# Lab notebook: a minibinder against peptidase E

The target is peptidase E, a bacterial enzyme that cleaves dipeptides beginning with aspartate; the chain used here may be one domain of it. The binder is a minibinder of 83 residues. All structures here are computed models, and whether a change helps or hurts binding is likewise a computed prediction that no experiment has checked.

Target sequence: MKNLFLAASFADVYLDFAQHIDQPLIGKSVTFIPTASKPESITFYVEDDKKAFEKLGIQVDVLNIDEQDIQSIEATLNRNDFIFVSGGNTFYLLQELKRSQADKVISKLINQGKPYIGSSAGSIVLGQDLEYIRTMDDTSKAPYLQDIQGLGLINFSILPHFKDEPFSEITTQIFNEFYAKQVLVPLTNQQFIYIN

Starting design: MKLSLAAYLNRVLQAYSQYISSDDPDSTLTFKYDGKIYRIEADGDDPADIDMDDLDPDVPEDDIDEYAKKFGYKFIFVEDDDR

Structure prediction before any mutation:
């Protein structure tokens, strides 16, 4: 049922997406959610992700979930062929997904088979308990977040940027702390998990 | 320290087993390791729900597909098509 392409860095693996998604891409469209990057000072990867979709002939429809009502969010998510959620701060992303109710619309569409592409935070957010990422992502950026439970669409936990600078030390520490406590799947920037 | 293919497969097998224990036994998981593409799928109707304690981190690479089969999974190396 679900069609999930989960990466640490989509721009590094976008050709793998194209190879495995098993449908024509030119003229398709993606709802592009850059919300995770909003509290970040370094955001070049958002433009790289947009360019990756454009190189595949996919039209990018940017959705700023904090600026739209739920009807507009749902209309945009429904009309596009794909959903993409960028990297950045996982807890800010989770806060804004819950506050806007986009989390419910995205979950419904994923369960109906709409392809979802996650990069870094966009991959993490589909999980269950997100406590493991607390040392990598700053929770103070999400002051209204009531709990750190993800969307619950996958039963495993993505650890992105595994051993990739500048995250090599922190991702190694997270892996060593949590690998026995939960199913932690590390991804380098050159890796992905595709479920279909 | 880089995970061996067997150690990485153990993480992915456990994740996949927990994922497909739900309503979608026909799903597949594709992943990339060291530049190569691999796929996991159920080998029949009743693949095992894998616990971390069931896993062997020291499986030789030549034995990985027999290892996955022991739990009811196919492990498939996906050859890249240059075209």
């Amino acid at each position: 049922m679900k069609n999930l392409f989960l990466a640490a860095s989509f721009a590094d693996v976008y050709l793998d997406f194209a190879q495995h998604i098993d449908q024509p891409l030119i003229g398709k469209s993606v709802t592009f959610i850059p919300t995770a990057s909003k509290p970040e000072s370094i955001t070049f990867y958002v433009e790289d992700d947009k360019k990756a979709f454009e190189k595949l002939g996919i039209q990018v429809d940017v959705l700023n979930i904090d600026e739209q009502d739920i009807q507009s969010i749902e209309a945009t998510l429904n009309r596009n062929d794909f959903i993409f959620v960028s990297g950045g701060n996982t807890f800010y992303l989770l806060q804004e997904l819950k506050r806007s109710q986009a989390d419910k619309v995205i979950s419904k569409l994923i369960n109906q088979g709409k392809p979802y592409i996650g990069s870094s935070a966009g991959s993490i957010v589909l999980g269950q308990d997100l406590e493991y990422i607390r040392t990598m992502d700053d929770t103070s950026k999400a002051p209204y977040l009531q709990d750190i439970q993800g969307l619950g669409l996958i039963n495993f936990s993505i650890l992105p940027h595994f051993k990739d600078e500048p995250f090599s030390e922190i991702t190694t520490q997270i892996f060593n702390e949590f690998y026995a406590k939960q199913v932690l799947v590390p991804l380098t920037n050159q890796q992905f998990i595709y479920i279909n | 320290m880089k995970l061996s293919l067997a150690a990485y497969l153990n993480r992915v097998l456990q994740a996949y087993s927990q994922y497909i224990s739900s309503d979608d036994p026909d799903s597949t998981l594709t992943f990339k390791y060291d530049g190569k593409i691999y796929r996991i799928e159920a080998d029949g109707d009743d693949p095992a729900d894998i616990d971390m304690d069931d896993l062997d981190p020291d499986v030789p690479e030549d034995d990985i597909d027999e290892y996955a089969k022991k739990f009811g999974y196919k492990f498939i190396f996906v050859e890249d098509d240059d075209r």

The starting design lays its first helix and first strand against the target. On the helix, the binder's Tyr8 sits against the target's Pro186 and Gln191, and its side chain hydrogen-bonds to the backbone of Pro186. Ala15 and Tyr19 rest on the target's Phe156. On the strand, Thr28 and Thr30 pair through their backbones with the target's Asn196 and Tyr194, Leu29 lies between Ile193 and Ile195, and Lys32 forms a salt bridge with Asp16. Near the binder's start, Leu3 nestles against the target's Phe162 and Phe175.

Each mutant below is built on the best design so far and compared with it.

## 1. Methionine 52 to glutamate

Position 52 lies in a binder loop at the edge of the interface. Methionine 52 to glutamate seems to enhance the predicted affinity, by a plain margin, and the mutant becomes the best design so far. The old methionine brushes the target's Tyr179 and Ala180; the glutamate only grazes Tyr179. Elsewhere, the binder's Arg83 gains a side-chain hydrogen bond to the backbone of the target's Leu15. The local contacts do not explain the gain.

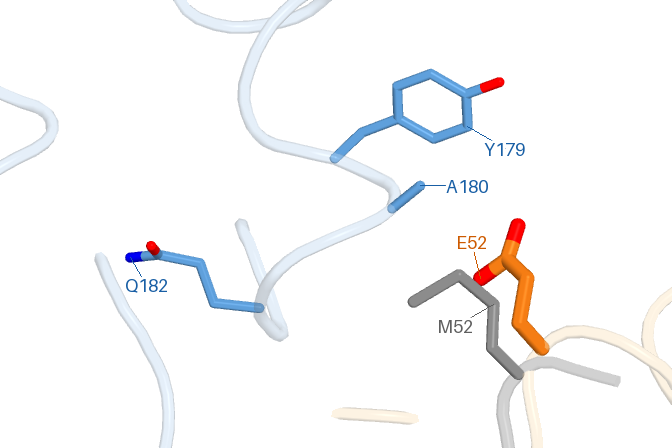
Methionine 52 (gray) replaced by glutamate (orange), near the target's Tyr179, Ala180 and Gln182 (blue). Only one of the repeated predictions is pictured each time, with dashes for its possible hydrogen bonds; the discussion ignores those that don't recur across predictions.

## 2. Alanine 15 to tyrosine, with aspartate 23 to tyrosine

Both positions are on the binder's first helix. The pair of replacements appears strongly detrimental to predicted binding, so the best design so far stays. Alanine 15 rests on the target's Phe156; the larger tyrosine also reaches Ile154, Asn155 and Ile195. Aspartate 23 holds a salt bridge with the target's Lys2, and tyrosine leaves only a light touch there. Losing a negative charge opposite a lysine probably costs something, but the two replacements cannot be separated.

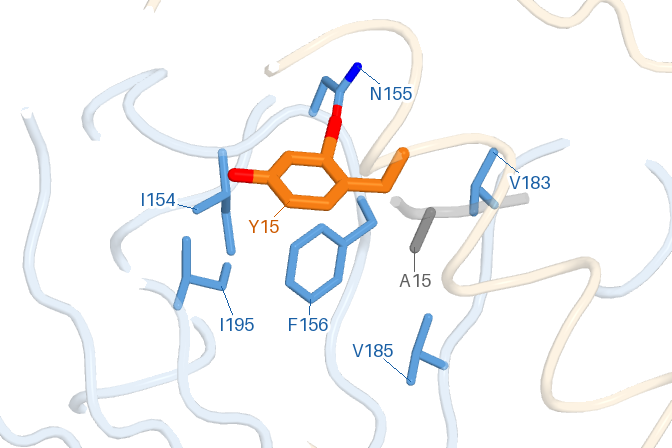
Alanine 15 replaced by tyrosine, beside the target's Ile154, Asn155, Phe156, Val183, Val185 and Ile195.

## 3. Leucine 3 to tyrosine, with tyrosine 8 to asparagine

Position 3 is in the binder's opening loop and position 8 on its first helix. The thing to know about this double replacement is that it plainly weakens the predicted interaction with the target; the best design so far is unchanged. Leucine 3 sits against the target's Phe162 and Phe175, while tyrosine 3 keeps Phe162 and trades Phe175 for Pro186. Asparagine 8 loses the hydrogen bond to the backbone of Pro186 and only skims Pro186 and Gln191. The small polar side chain likely covers this patch less well than the tyrosine ring, though leucine 3 changed too.

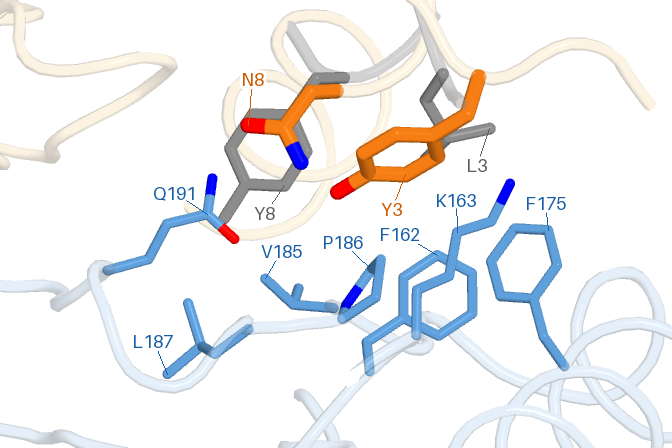
Leucine 3 replaced by tyrosine and tyrosine 8 by asparagine, near the target's Phe162, Phe175, Pro186 and Gln191.

## 4. Leucine 29 to proline

Position 29 is in the binder's first strand, facing the target's edge strand. For leucine 29 to proline, the predicted binding change is a decrease, and a large one, so the mutant is set aside. Leucine lies against both Ile193 and Ile195 of the target; proline keeps only Ile193. Next door, the binder's Thr28 loses its side-chain hydrogen bond to Asn196. The likely reason is size: proline offers less greasy surface to the two isoleucines.

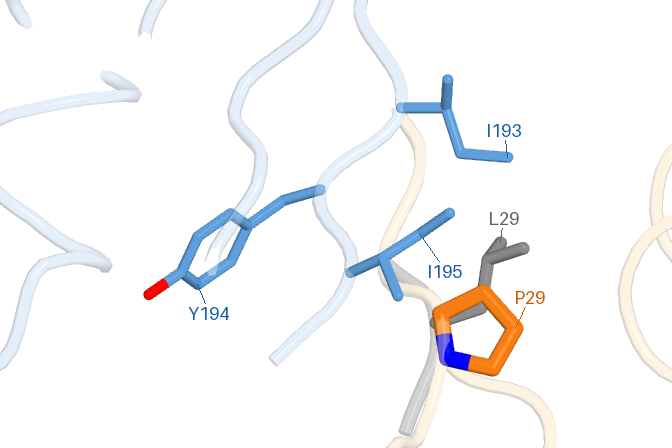
Leucine 29 replaced by proline, facing the target's Ile193, Tyr194 and Ile195.

## 5. Tyrosine 33 to tryptophan

Position 33 is at the far end of the same binder strand. For the tryptophan 33 mutant, the predicted strength of binding persists, about level with the best design so far, which stays in place. Tyrosine and tryptophan alike make only a light touch on the target's Gln191. One large aromatic ring stands in for another at the margin, which probably explains why little changes, even though the binder's Ser22 and Arg83 lose contacts elsewhere.

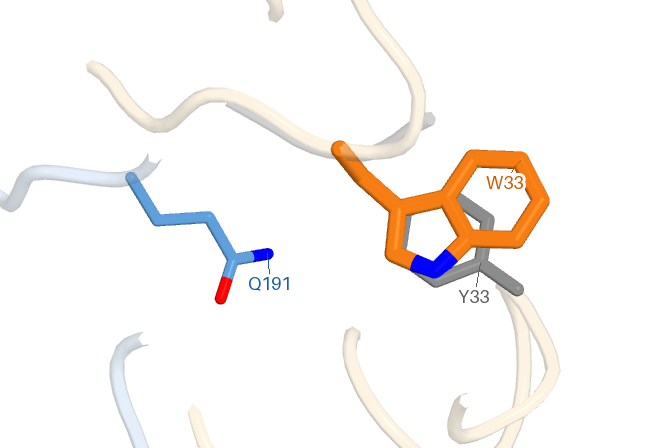
Tyrosine 33 replaced by tryptophan, near the target's Gln191.

## 6. Tyrosine 8 to phenylalanine, with lysine 32 to leucine

One replacement is on the binder's first helix, the other in its first strand. Together they seem to diminish predicted affinity by a large margin, and the best design so far holds. Phenylalanine 8 keeps an aromatic ring, now against the target's Leu187 and Gln191, but has no hydroxyl to hydrogen-bond with the backbone of Pro186. Leucine 32 still lies on Phe192 but loses the salt bridge with Asp16 and the backbone hydrogen bond to Gln191. Both lost polar contacts may matter; this mutant cannot say which matters more.

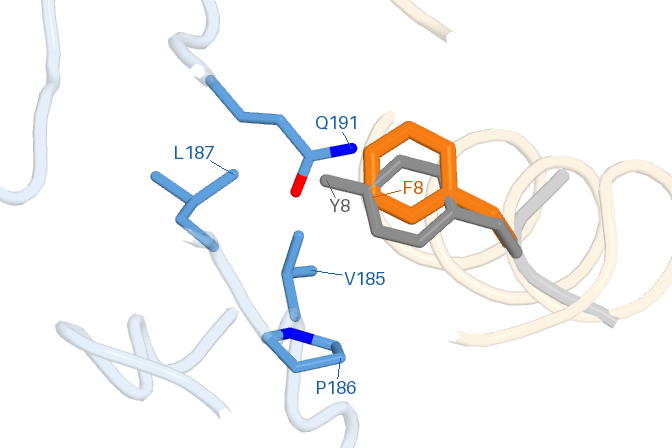
Tyrosine 8 replaced by phenylalanine, among the target's Val185, Pro186, Leu187 and Gln191.

## 7. Leucine 3 to alanine, with leucine 29 to lysine

These replacements alter two greasy binder side chains, one in the opening loop and one in the first strand. The pair appears highly detrimental to predicted binding, and the best design so far remains. Leucine 3 had rested on the target's Phe162 and Phe175, and leucine 29 on Ile193 and Ile195. The model does not place the mutant reliably, so its new contacts cannot be read. A plausible reason is that alanine is too small for the first site and lysine's charge is unwelcome between isoleucines.

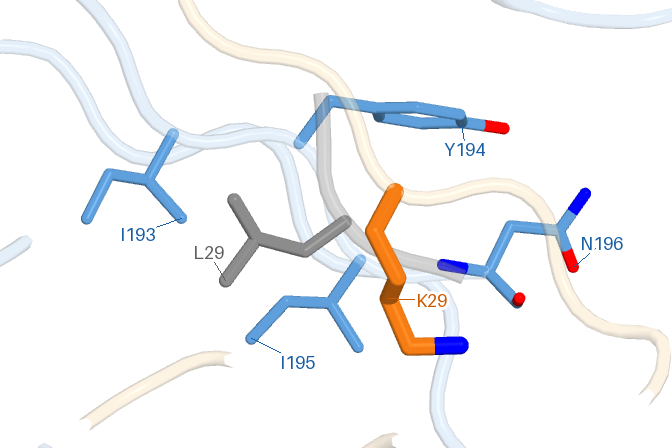
Leucine 29 replaced by lysine, by the target's Ile193, Tyr194, Ile195 and Asn196.

## 8. Phenylalanine 31 to glutamine, with phenylalanine 77 to methionine

Both phenylalanines sit in binder strands, at positions 31 and 77, and touch the target only lightly. The thing to know about replacing them together is that it greatly weakens the predicted interaction, leaving the best design so far as it was. Glutamine 31 actually settles more firmly on the target's Ile193, while methionine 77 loses its slight contact with His20. The binder's Tyr8 also loses its hydrogen bond to the backbone of Pro186. The direct contacts at the two sites do not account for so large a drop.

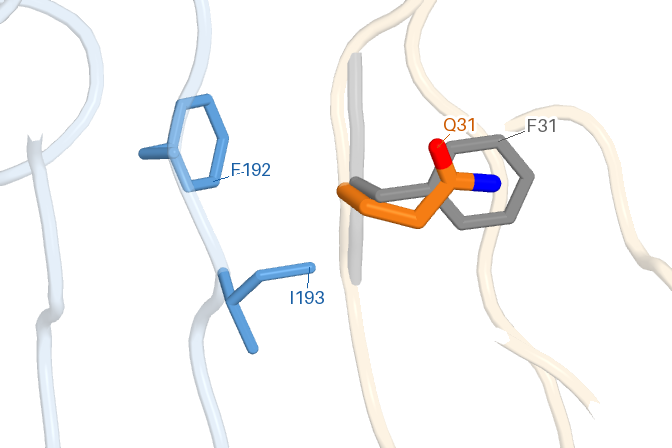
Phenylalanine 31 replaced by glutamine, near the target's Phe192 and Ile193.

## 9. Tyrosine 8 to isoleucine

Here position 8 on the binder's first helix changes alone. The predicted binding change for tyrosine 8 to isoleucine is a decrease, again large, and the best design so far stands. Tyrosine's side chain hydrogen-bonds to the backbone of the target's Pro186 and lies against Pro186 and Gln191. Isoleucine just grazes Pro186. With neither ring nor hydroxyl, it probably cannot replace what tyrosine does here.

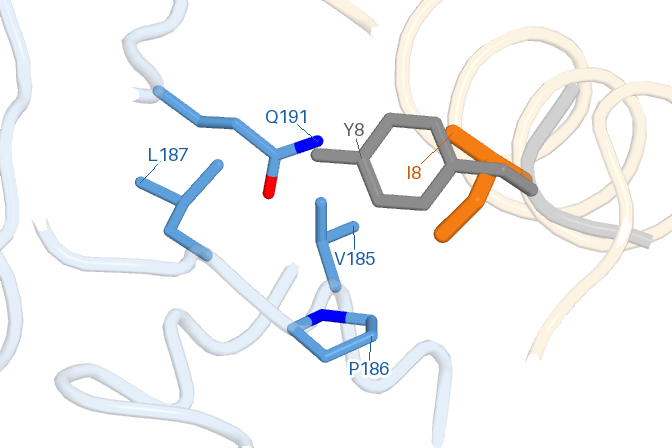
Tyrosine 8 replaced by isoleucine, near the target's Val185, Pro186, Leu187 and Gln191.

## 10. Glutamine 14 to asparagine

Position 14 is on the binder's first helix, over the target's Val183. For the asparagine 14 mutant, the predicted strength of binding shrinks sharply, and the best design so far is kept. Both side chains rest on Val183, so the local contact looks the same. Asparagine is shorter and may cover the valine less fully, but the listed contacts do not explain a loss this large. The binder's Ser22 and Arg83 also lose hydrogen bonds to the target's Asn155 and Leu15.

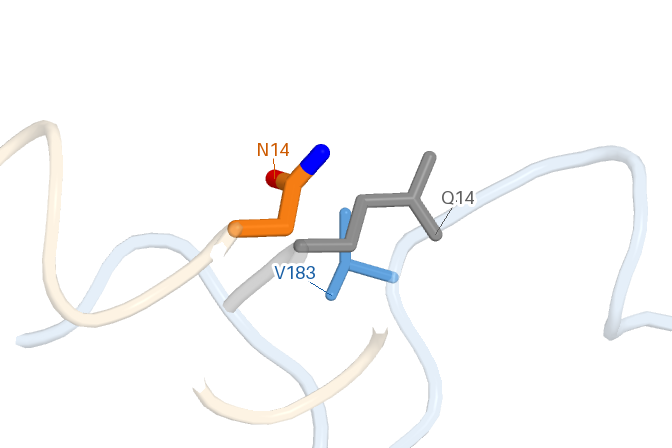
Glutamine 14 replaced by asparagine, over the target's Val183.

## 11. Lysine 32 to aspartate

This replacement reverses the charge at position 32 in the binder's first strand. It seems to diminish predicted affinity, plainly rather than drastically, so the best design so far does not change. Lysine pairs with the target's Asp16; aspartate cannot. The backbone hydrogen bond to Gln191 survives, and the new side chain lies against Gln191 and Phe192. The likely cause is charge: a negative group now stands where a positive one answered Asp16.

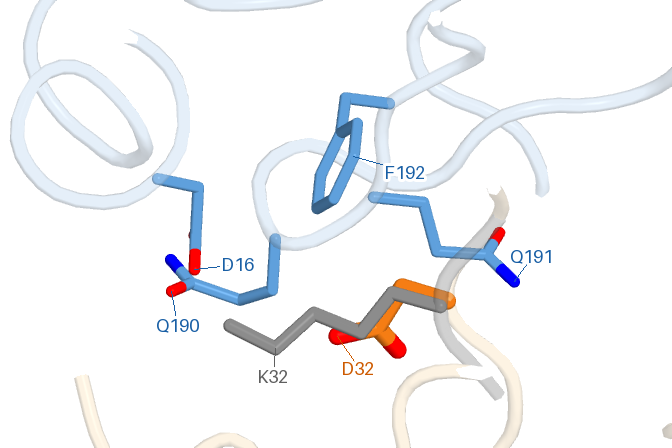
Lysine 32 replaced by aspartate, near the target's Asp16, Gln190, Gln191 and Phe192.

## 12. Serine 21 to glutamine, with glutamate 52 to methionine

Position 21 is on the binder's first helix, away from the target, while position 52 returns to its original methionine. The pair appears inconsequential for predicted binding, and the best design so far stays. Neither serine nor glutamine 21 makes a steady contact. Methionine 52 lies more fully on the target's Tyr179 and Ala180 than glutamate does, yet the binder's Arg83 loses its contacts with Leu15 and Asp16. These shifts may offset each other, and serine 21 to glutamine could mask an effect at position 52.

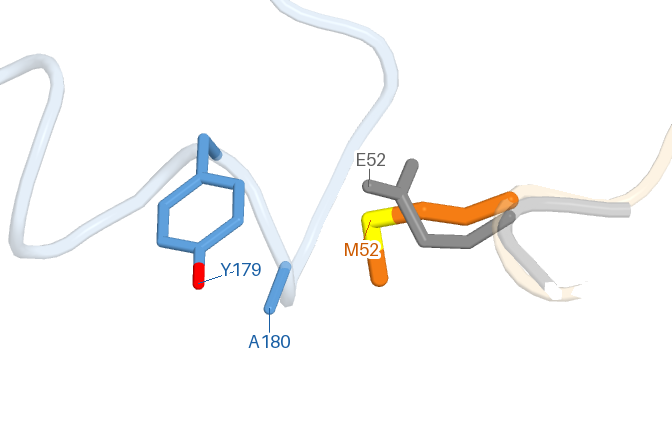
Glutamate 52 replaced by methionine, against the target's Tyr179 and Ala180.

## 13. Lysine 2 to glycine, with glutamate 61 to aspartate

Position 2 is in the binder's opening loop; position 61 is on its second helix, clear of the target. The thing to know about these replacements is that together they leave the predicted interaction with the target about as it was, so the best design so far carries on. Lysine 2 makes only a faint contact with the target's Lys163, and glycine faintly meets Phe162 and Lys163. Two positive charges gain little from meeting, which may be why the lysine is not missed. The backbone hydrogen bond from the binder's Met1 to Lys163 is lost.

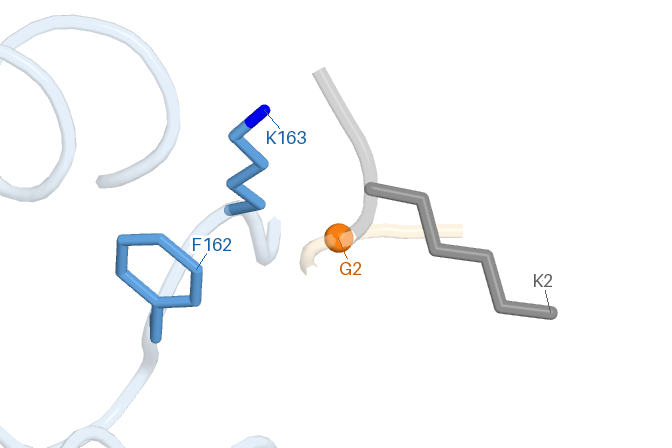
Lysine 2 replaced by glycine, near the target's Phe162 and Lys163.

## 14. Glutamine 18 to histidine, with serine 27 to alanine

Position 18 is on the binder's first helix, and position 27 is in the loop before its first strand. The predicted binding change for this pair is an increase, a plain one, and the mutant becomes the best design so far. Glutamine 18 only skims the target's Asn155 and Val183; histidine 18 lies against Val183, and its backbone hydrogen-bonds to Asn155. Alanine 27 keeps light contact with Ile195 and Asn196. The binder's Val12 now meets Ile193, and Glu52 sits more fully on Tyr179, while Arg83 loses its contacts. Histidine's ring may suit Val183, but the pair shares the credit.

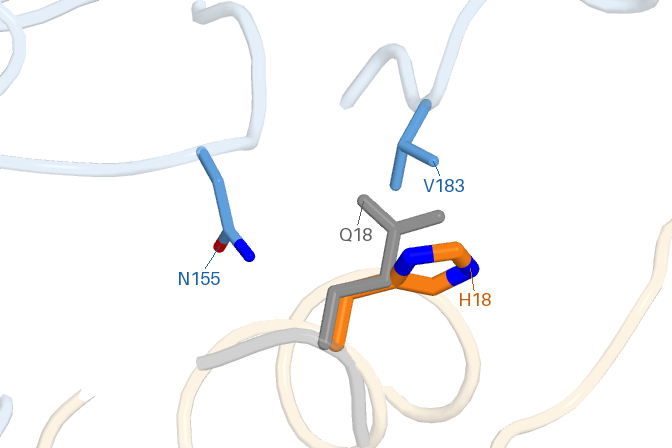
Glutamine 18 replaced by histidine, beside the target's Asn155 and Val183.

## 15. Asparagine 10 to serine, with glutamine 14 to leucine

Both replacements are on the binder's first helix. For this mutant, the predicted strength of binding shrinks by a plain amount, and the best design so far stays. Position 10 makes no steady contact before or after, and leucine 14 rests on the target's Val183 as glutamine did. The binder's Arg11 even gains side-chain hydrogen bonds to the backbones of Tyr179 and Leu184, though Val12 leaves Ile193. The contacts give no clear reason for the loss.

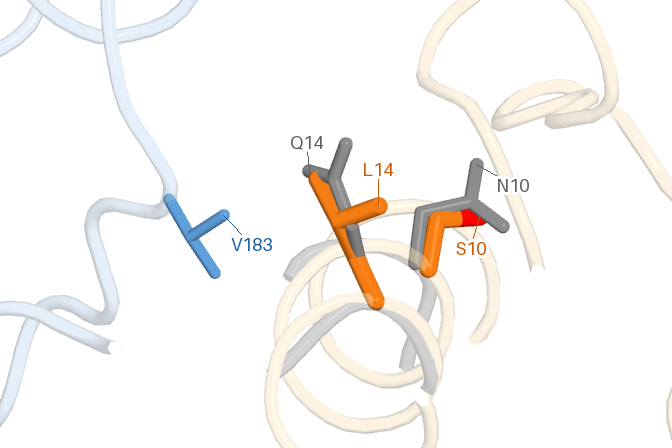
Glutamine 14 replaced by leucine and asparagine 10 by serine, near the target's Val183.

## 16. Lysine 2 to tyrosine, with lysine 32 to leucine

One lysine is in the binder's opening loop, the other in its first strand. Replacing both seems to diminish predicted affinity by a large margin, leaving the best design so far in place. Tyrosine 2 touches the target's Lys163 as faintly as lysine did. Leucine 32 keeps Phe192 and the backbone hydrogen bond to Gln191 but gives up the salt bridge with Asp16. That lost charge pairing is the likelier cause, although the binder's Arg83 now forms its own salt bridge with Asp16.

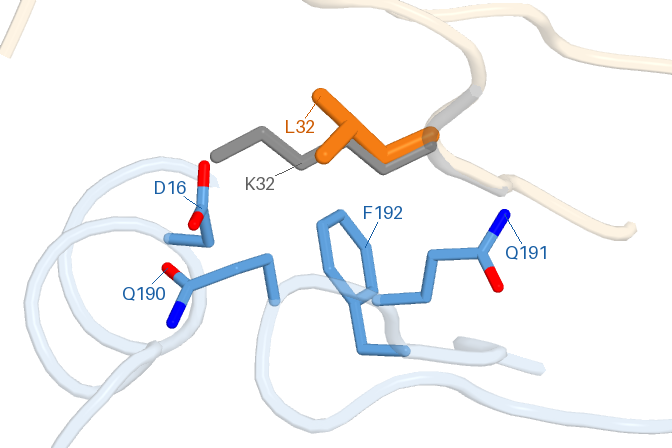
Lysine 32 replaced by leucine, near the target's Asp16, Gln190, Gln191 and Phe192.

## 17. Tyrosine 8 to alanine

This replacement cuts the position 8 side chain on the binder's first helix down to a methyl group. It appears plainly detrimental to predicted binding, and the best design so far is retained. Tyrosine's contacts with the target's Pro186 and Gln191 vanish, along with its hydrogen bond to the Pro186 backbone, and alanine makes no steady contact. The binder's Val12 also leaves Ile193. Alanine is probably too small to fill the space.

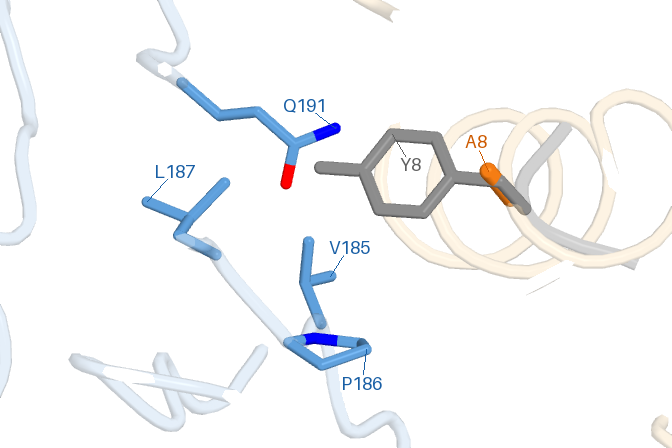
Tyrosine 8 replaced by alanine, near the target's Val185, Pro186, Leu187 and Gln191.

## 18. Glutamine 14 to leucine, with glutamate 79 to histidine

Position 14 is on the binder's first helix and position 79 in its third strand. The thing to know about this pair is that it leaves the predicted interaction with the target about unchanged, so the best design so far is not replaced. Leucine 14 again rests on Val183. Histidine 79 gains a hydrogen bond and fuller contact with the target's Gln19, where glutamate made only a light touch. Arg11 gains hydrogen bonds to the backbones of Tyr179 and Leu184, while Glu52 loses its closer contact with Tyr179. Gains and losses may roughly cancel.

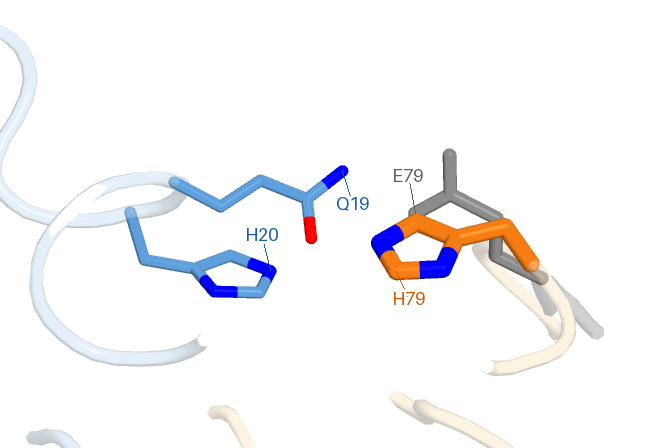
Glutamate 79 replaced by histidine, near the target's Gln19 and His20.

## The overall best design

The overall best is the mutant from entry 14, carrying glutamate 52, histidine 18 and alanine 27. It is predicted to bind far better than the starting design.

Final design: MKLSLAAYLNRVLQAYSHYISSDDPDATLTFKYDGKIYRIEADGDDPADIDEDDLDPDVPEDDIDEYAKKFGYKFIFVEDDDR

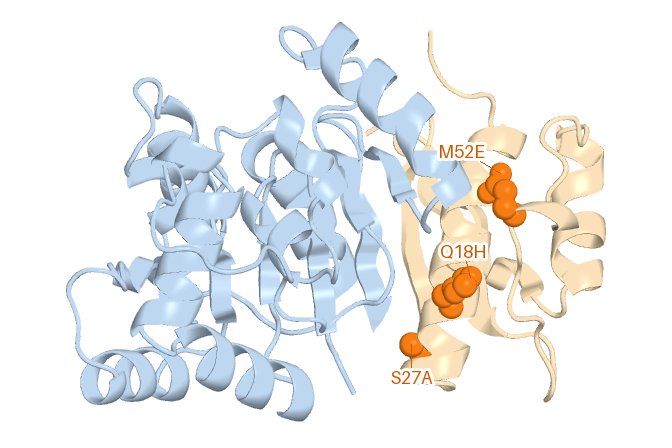
The whole final complex, with the target in pale blue, the binder in pale orange, and the side chains that differ from the start as orange spheres.

## What this target wants from a binder

The predictions favor a tyrosine at binder position 8, where an aromatic ring and a hydroxyl meet the target's Pro186 and Gln191. Isoleucine and alanine each lose ground alone, and asparagine and phenylalanine do so in company. Position 32 favors a positive charge opposite Asp16: aspartate alone is worse, and leucine fares badly in both of its pairings.

Position 29 wants a greasy side chain of leucine's size against Ile193 and Ile195. Proline is much worse alone, and lysine fails alongside a change at position 3, where leucine also looks worth keeping against Phe162 and Phe175. Position 14 should avoid asparagine; leucine there gives mixed results in pairs, so glutamine is the safer choice.

Histidine 18 with alanine 27 is favored as a pair, with neither singled out. Glutamate 52 helps in the starting design, though its reversal alongside another change costs little. The edge positions 2 and 33 look tolerant, with position 2 judged only in pairs. Above all, the predictions advise against giving up the ring at position 8, the positive charge at 32 or the greasy contact at 29.